Designing a minibinder for the ribonuclease P protein component

The binder covers a surface of the ribonuclease P protein component from Pseudomonadota that spans helices, strands and loops, mixing hydrophobic side chains with lysines and arginines. All structures and binding outcomes here are computed, not measured.

Target sequence: MVDQKKDLPRHLSRKKKTRGLPKQAKLLKAADYQYVFDKAVRSSDACFTVLARVGSQDMARLGMAFSKKRVKLAVARNRLKRITRESFRLTENKFRADYVVLAGPQCVRASNRQLFQSLENHWQKLGKKCEKLS

Starting binder, 78 residues: DDDDDDDEELFEFIALEAVVYTLMYELKEAQNEDQRKEFIVSIQKYIKLLEKFKGNEKYEKRIKKVKEEYKKVYKKVN

Predicted complex (target, then binder):
Amino acid sequence: MVDQKKDLPRHLSRKKKTRGLPKQAKLLKAADYQYVFDKAVRSSDACFTVLARVGSQDMARLGMAFSKKRVKLAVARNRLKRITRESFRLTENKFRADYVVLAGPQCVRASNRQLFQSLENHWQKLGKKCEKLS
Amino acid sequence: DDDDDDDEELFEFIALEAVVYTLMYELKEAQNEDQRKEFIVSIQKYIKLLEKFKGNEKYEKRIKKVKEEYKKVYKKVN
């Protein structure tokens, strides 16, 4: 359990888990989103709909769009965003595409486990579709 | 702050619009009646979601266009 004494960075026990994605892994501008939407492939289930398009970068990038129109409570939107960022960060073998995540009809009621399973499935399916197109 | 919410709402609308167009393409390529029925149901559901954005002229014109394109596709497959 604590066998690994102190080999960890001591810059004050930096939390290994970071919440954010680096800026390069995010879709930031309207043009980035529009690029995906113009020629996307889609994967949908009860938890999420995800659109993806082969990107111009050598890395996968993430965009999200969860508005009050579909998910009224801010706490629910923040939960969805946190889970989505965490799933995206932890799945290391994603194809280099731009992914945009949207709420599905049951996302608020779904358990965290269901949400993570849904996203993992979407990353894999869309990666295969985008790979065929690249 | 308000501008951020407006941008995310706009991106969500455009993404849902794109979902409908992907479904219309799949409907035109459907191989059998069961697939056609499933895509039609899905398109109708997403159009209802787009209609939640009514109340702003920038969305209403785009919603009208999506519905017009859907009618054309529906006639071709039925």

Each candidate is made from the incumbent, the best design so far, and its replacements carry forward only if it becomes the new incumbent. Replacements are always in the binder.

1. Binder Glu9 rests against target Ser67 and Lys69, and binder Tyr46 hydrogen-bonds to target Thr49. Does E9K+Y46Q give better predicted affinity than the starting design has? Result: No, far poorer. The candidate has no reliable placement. A lysine near this basic loop may be repelled, and glutamine may not reach Thr49, but the two effects cannot be separated.

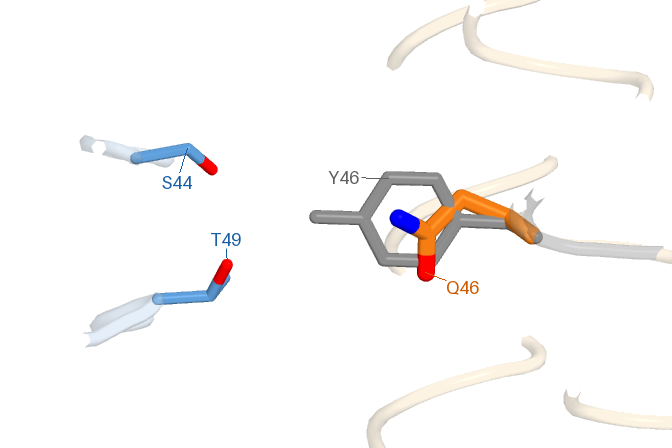
Y46Q overlaid on the earlier pose near target Ser44 and Thr49, with the old side chain gray, the new one orange and target residues blue. Here and below, any dashes link polar atoms that lie close in one sampled model; the description keeps to bonds found in a majority of the models.

2. Binder Leu16 touches target Leu102, and binder Leu23 touches target Arg42. If I introduce L16M+L23A, does predicted binding go down? Result: Yes, it drops. Both new side chains only graze the target, and binder Asp5 loses its salt bridge to target Lys68. Looser packing is the likely cost.

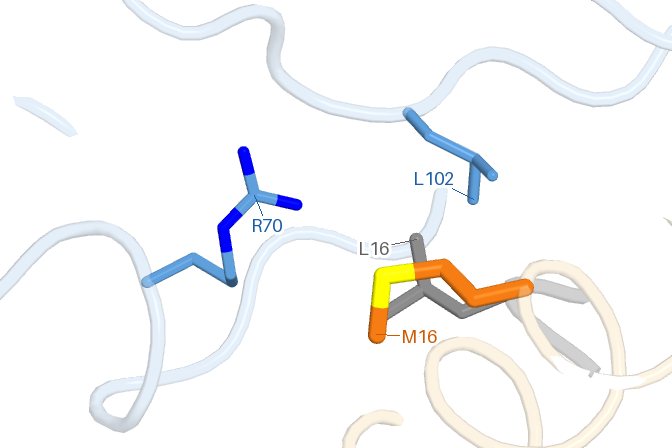
L16M beside target Arg70 and Leu102.

3. Binder Ala15 sits against target Phe37 and Leu102, with binder Leu16 also on Leu102. What is the net effect of A15G+L16F on predicted binding? Result: A net gain, and this becomes the incumbent. Gly15 makes little contact, but Phe16 reaches both Leu102 and Arg70 of the target. Binder Asp5 trades its salt bridge for packing and a backbone hydrogen bond at the Lys68 loop. The broad ring plausibly fills this site better, though glycine may contribute by making room.

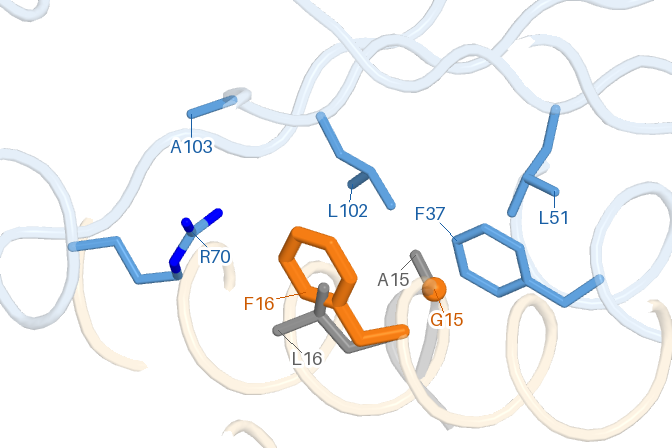
A15G+L16F among target Phe37, Leu51, Arg70 and Leu102.

4. Binder Phe11 lies against target Ala30 and Tyr33, and binder Phe16 against target Arg70 and Leu102. Does F11Q+F16V compromise predicted recognition of the target? Result: Yes, severely. The binder shifts to another pose, where both new residues make only faint contact. Removing two large hydrophobic anchors probably undermines the original fit.

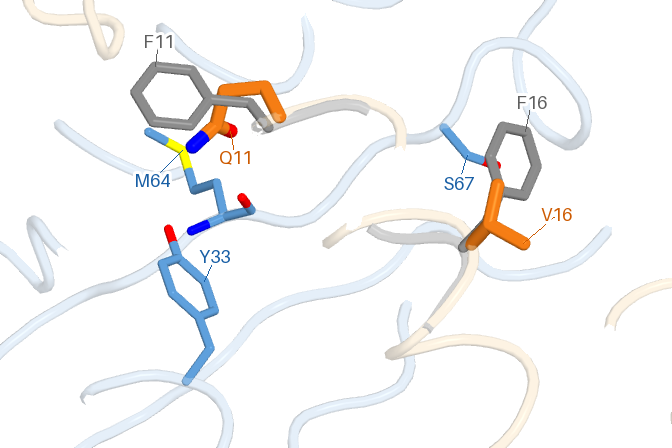
F11Q+F16V near target Tyr33, Met64 and Ser67, with the old binder overlaid on the new pose.

5. Binder Asp5 contacts target Ser67 and hydrogen-bonds to the Lys68 backbone, while binder Lys52 just brushes target Lys69. Does D5E+K52G improve on the incumbent's predicted affinity? Result: No, it is about equal. Glu5 keeps only a light touch on Lys68, Gly52 remains marginal, and binder Glu12 gains packing against Ser67. Asp5's particular contacts appear dispensable.

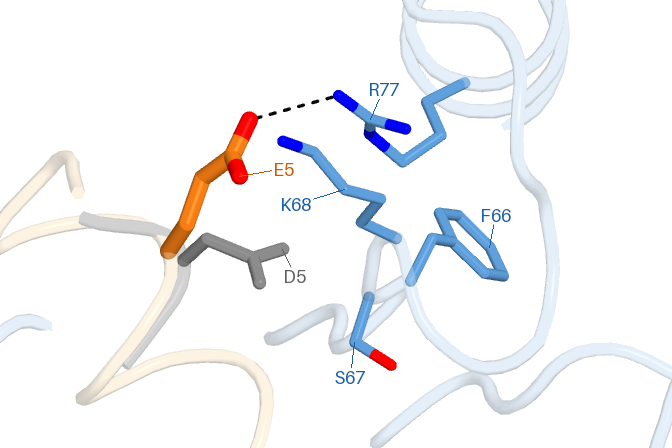
D5E beside target Phe66, Ser67 and Lys68.

6. Binder Asp2 forms a salt bridge with target Lys68. Binder Glu8 touches target Ala65 and Phe66, hydrogen-bonds to the Phe66 backbone and pairs with Lys81. If I introduce D2R+E8I, does predicted binding fall? Result: No, it holds steady. Arg2 makes no lasting contact, while Ile8 lies along Ala65, Phe66 and Ser67. Nonpolar packing may offset the lost polar bonds.

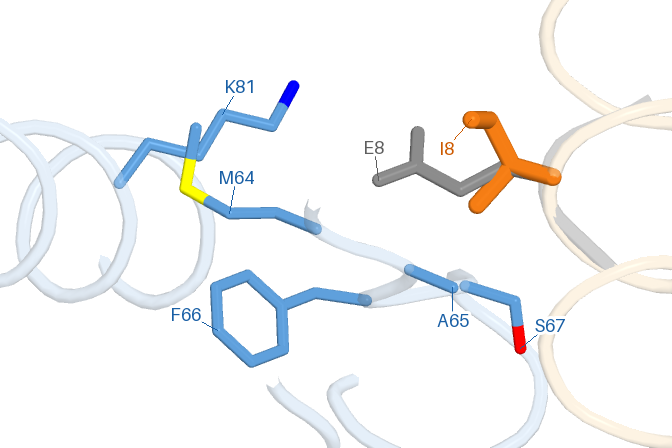
E8I near target Ala65, Phe66, Ser67 and Lys81.

7. Binder Leu23 leans on target Arg42, and binder Phe53 on target Lys69. What is the net effect of L23R+F53W on predicted binding? Result: A large net loss. Trp53 still touches Lys69, but Arg23 brings a positive charge close to Arg42, and binder Asp5 loses its contacts. Repulsion is a likely cause, though the bulkier tryptophan may share the blame.

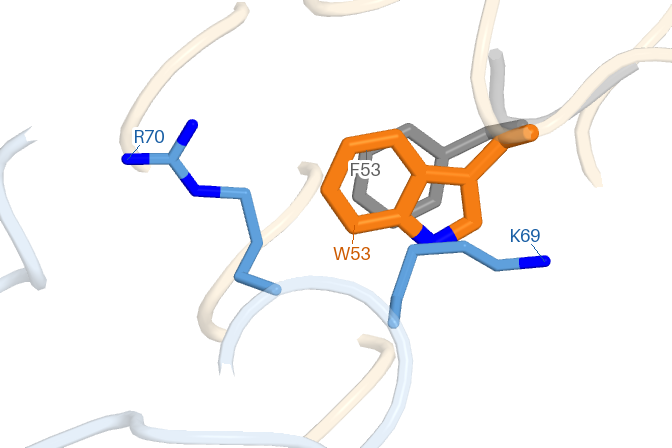
F53W beside target Lys69 and Arg70.

8. Binder Glu8 bonds to target Phe66 and Lys81. Binder Glu12 hydrogen-bonds to both the backbone and side chain of target Ser67 and touches Arg70. Does E8Q+E12D compromise predicted recognition? Result: Yes, severely, and no dependable pose emerges. Since position 8 tolerated losing its charge in candidate 6, suspicion falls on Asp12, which may be too short to make glutamate's bonds.

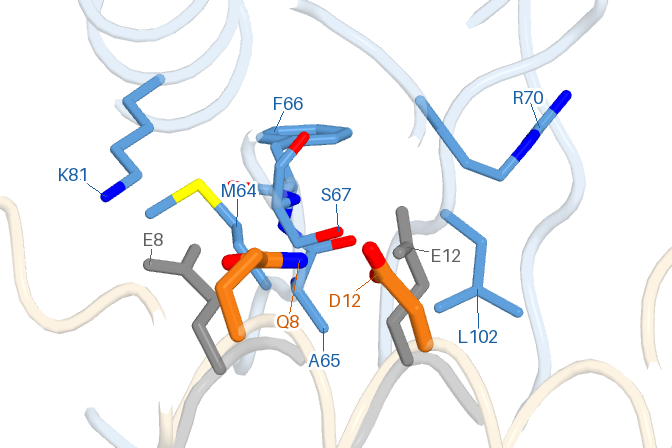
E8Q+E12D overlaid on the earlier pose near target Phe66, Ser67, Arg70 and Lys81.

9. Binder Asp5 lies against target Ser67 and Lys68, and binder Glu26 forms a salt bridge with target Arg42. Does D5E+E26Q give better predicted affinity than the incumbent has? Result: No, poorer. Glu5 pairs with Lys68, but Gln26 scarcely reaches Arg42. D5E was tolerated in candidate 5, so the lost charge at position 26 is the likelier cause.

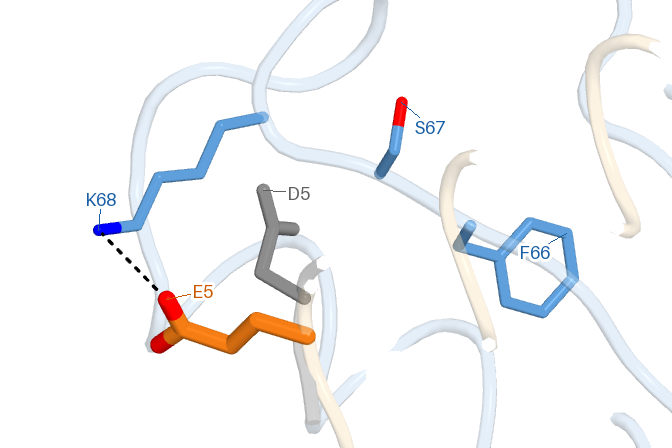
D5E near target Phe66, Ser67 and Lys68.

10. Binder Glu12 hydrogen-bonds to target Ser67, and binder Phe16 covers target Arg70 and Leu102. If I introduce E12V+F16V, does predicted binding go down? Result: Yes, steeply. The binder cannot be placed with confidence. Valine offers neither glutamate's hydrogen bonds nor phenylalanine's reach, and either loss could be responsible.

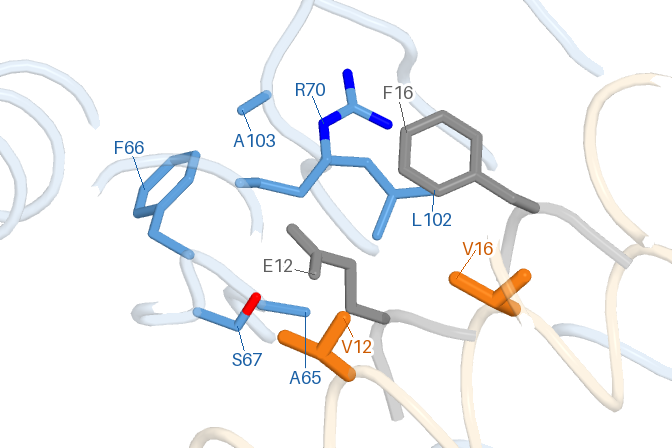
E12V+F16V near target Ser67, Arg70 and Leu102.

11. Binder Phe11 touches target Ala30 and Tyr33, and binder Glu26 pairs with target Arg42. What is the net effect of F11I+E26M on predicted binding? Result: A large net loss. Ile11 keeps Tyr33 but exchanges Ala30 for Phe37 and Ala65. Met26 makes no sustained contact, and binder Thr22 and Leu23 also let go of Arg42. Release of that arginine probably matters, although isoleucine's shape may too.

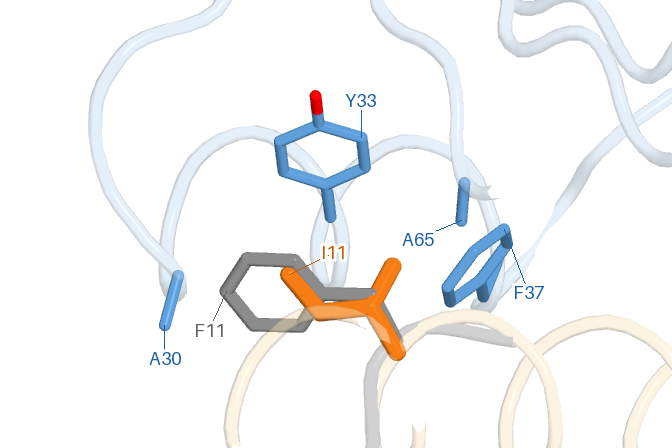
F11I among target Ala30, Tyr33, Phe37 and Ala65.

12. Binder Glu9 touches target Ser67, and binder Glu12 hydrogen-bonds to it while contacting Arg70. Does E9N+E12R compromise predicted recognition? Result: Yes, severely, leaving no trustworthy pose. Removing two acids and adding an arginine probably makes the binder a poor match for this positively charged loop.

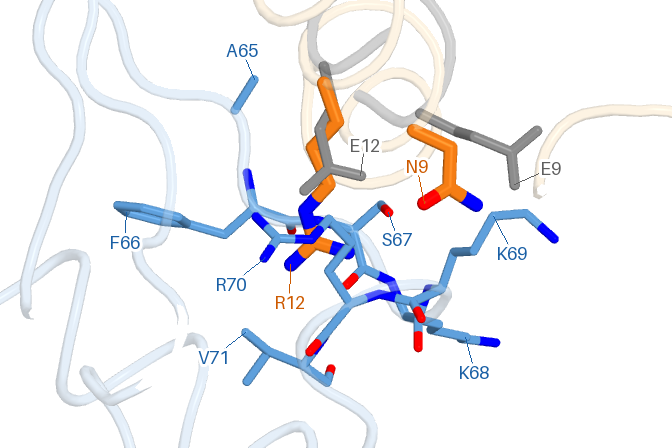
E9N+E12R overlaid on the earlier pose near target Ser67, Lys68, Lys69 and Arg70.

13. Binder Glu8 contacts target Ala65, Phe66 and Lys81, and binder Phe53 rests on target Lys69. Does E8D+F53K give better predicted affinity than the incumbent has? Result: No, about equal. Asp8 retains only packing against Phe66, and Lys53 sits near the like-charged Lys69. These contacts do not explain the tolerance, but neither original side chain seems essential.

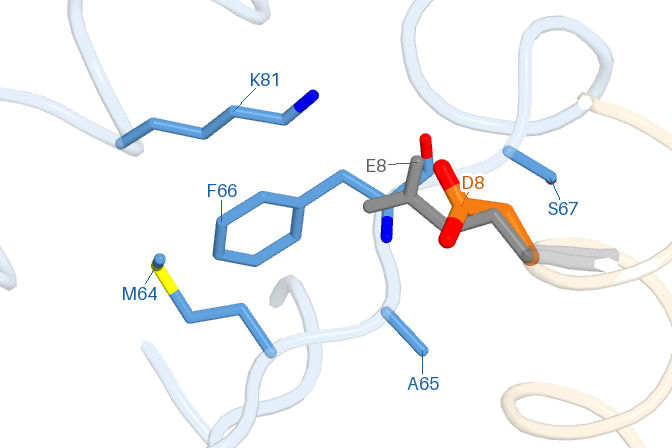
E8D near target Ala65, Phe66 and Lys81.

14. Binder Phe11 lies on target Ala30 and Tyr33, and binder Leu49 on target Arg70. If I introduce F11E+L49F, does predicted binding drop? Result: Yes, sharply. The binder adopts a different pose, with Glu11 pairing with target Lys81 and Phe49 touching Lys69. A charge probably suits the hydrophobic patch at Ala30 and Tyr33 poorly, though L49F may contribute.

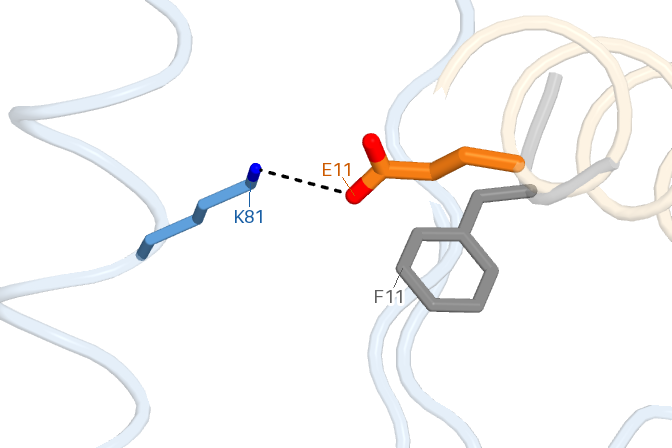
F11E near target Lys81, with the old binder overlaid on the new pose.

15. Binder Glu8 bonds to target Phe66 and Lys81, and binder Leu23 touches target Arg42. What is the net effect of E8M+L23E on predicted binding? Result: Essentially none. Met8 lies against Ala65 and Ser67, and Glu23 adds a salt bridge to Arg42. Binder Glu12 gains a salt bridge to target Arg70 but loses its bond to the Ser67 backbone, and binder Thr22 loses its bond to Arg42. Gains and losses may simply cancel.

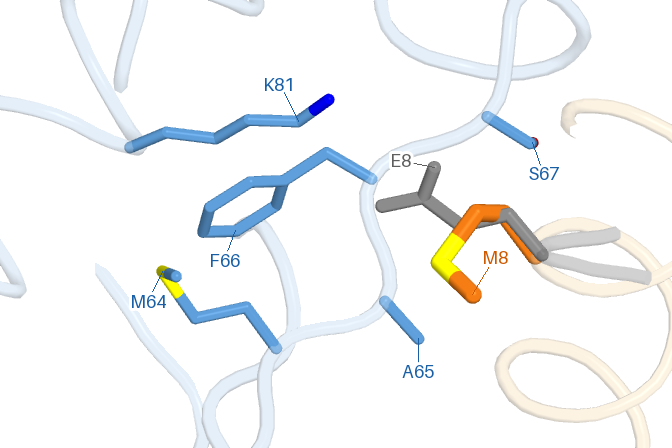
E8M near target Ala65, Ser67 and Lys81.

16. Binder Asp3, in a loop, has no lasting target contact, while binder Phe11 touches target Ala30 and Tyr33. Does D3F+F11L compromise predicted recognition? Result: No, recognition improves, and this becomes the incumbent. Leu11 keeps both contacts, and Phe3 settles against target Lys29, Ala30 and Tyr33. Binder Asp5 regains its salt bridge to Lys68, while Thr22 moves from Arg42 to target Ala40. Wider hydrophobic coverage plausibly explains the gain, though neither replacement is tested alone.

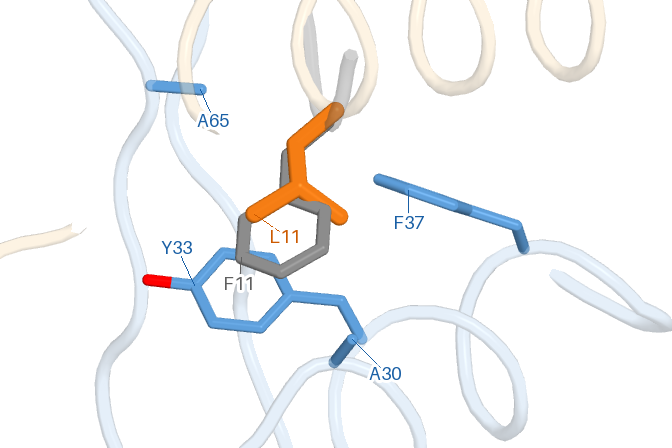
F11L among target Ala30, Tyr33, Phe37 and Ala65.

The best design overall is candidate 16, carrying D3F+F11L+A15G+L16F. Its modelled interface is confident, and it is predicted to bind far better than the starting design.

Final sequence: DDFDDDDEELLEFIGFEAVVYTLMYELKEAQNEDQRKEFIVSIQKYIKLLEKFKGNEKYEKRIKKVKEEYKKVYKKVN

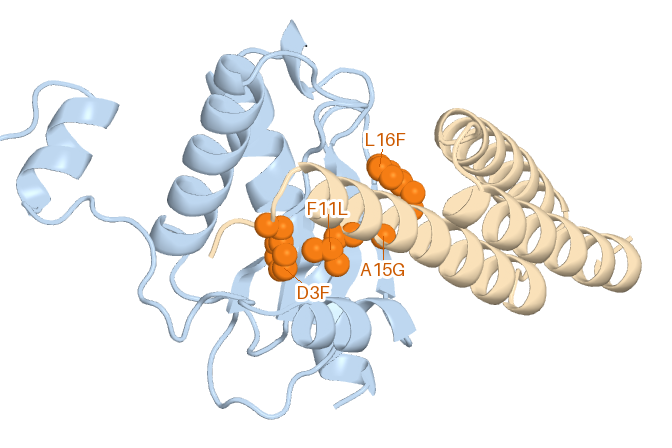
The final complex, with the target pale blue, the binder pale orange and side chains that differ from the start as orange spheres.

What does this target want from a binder? Because replacements come in pairs, the lessons for single positions are inferences. The predictions favor hydrophobic cover for target Ala30 and Tyr33, supplied by binder Phe3 and Leu11, and a large ring at binder position 16, alongside Gly15, against target Arg70 and Leu102. They favor glutamate at position 12 for target Ser67 and at position 26 for target Arg42, since every candidate replacing either fares worse. Position 23 accepts leucine or glutamate, while positions 5, 8 and 53 allow some variety.

The predictions disfavor polar or charged residues at position 11, valine at 16, loss of the acid at 9, and positive charges at 12 or 23, which face the target's arginines.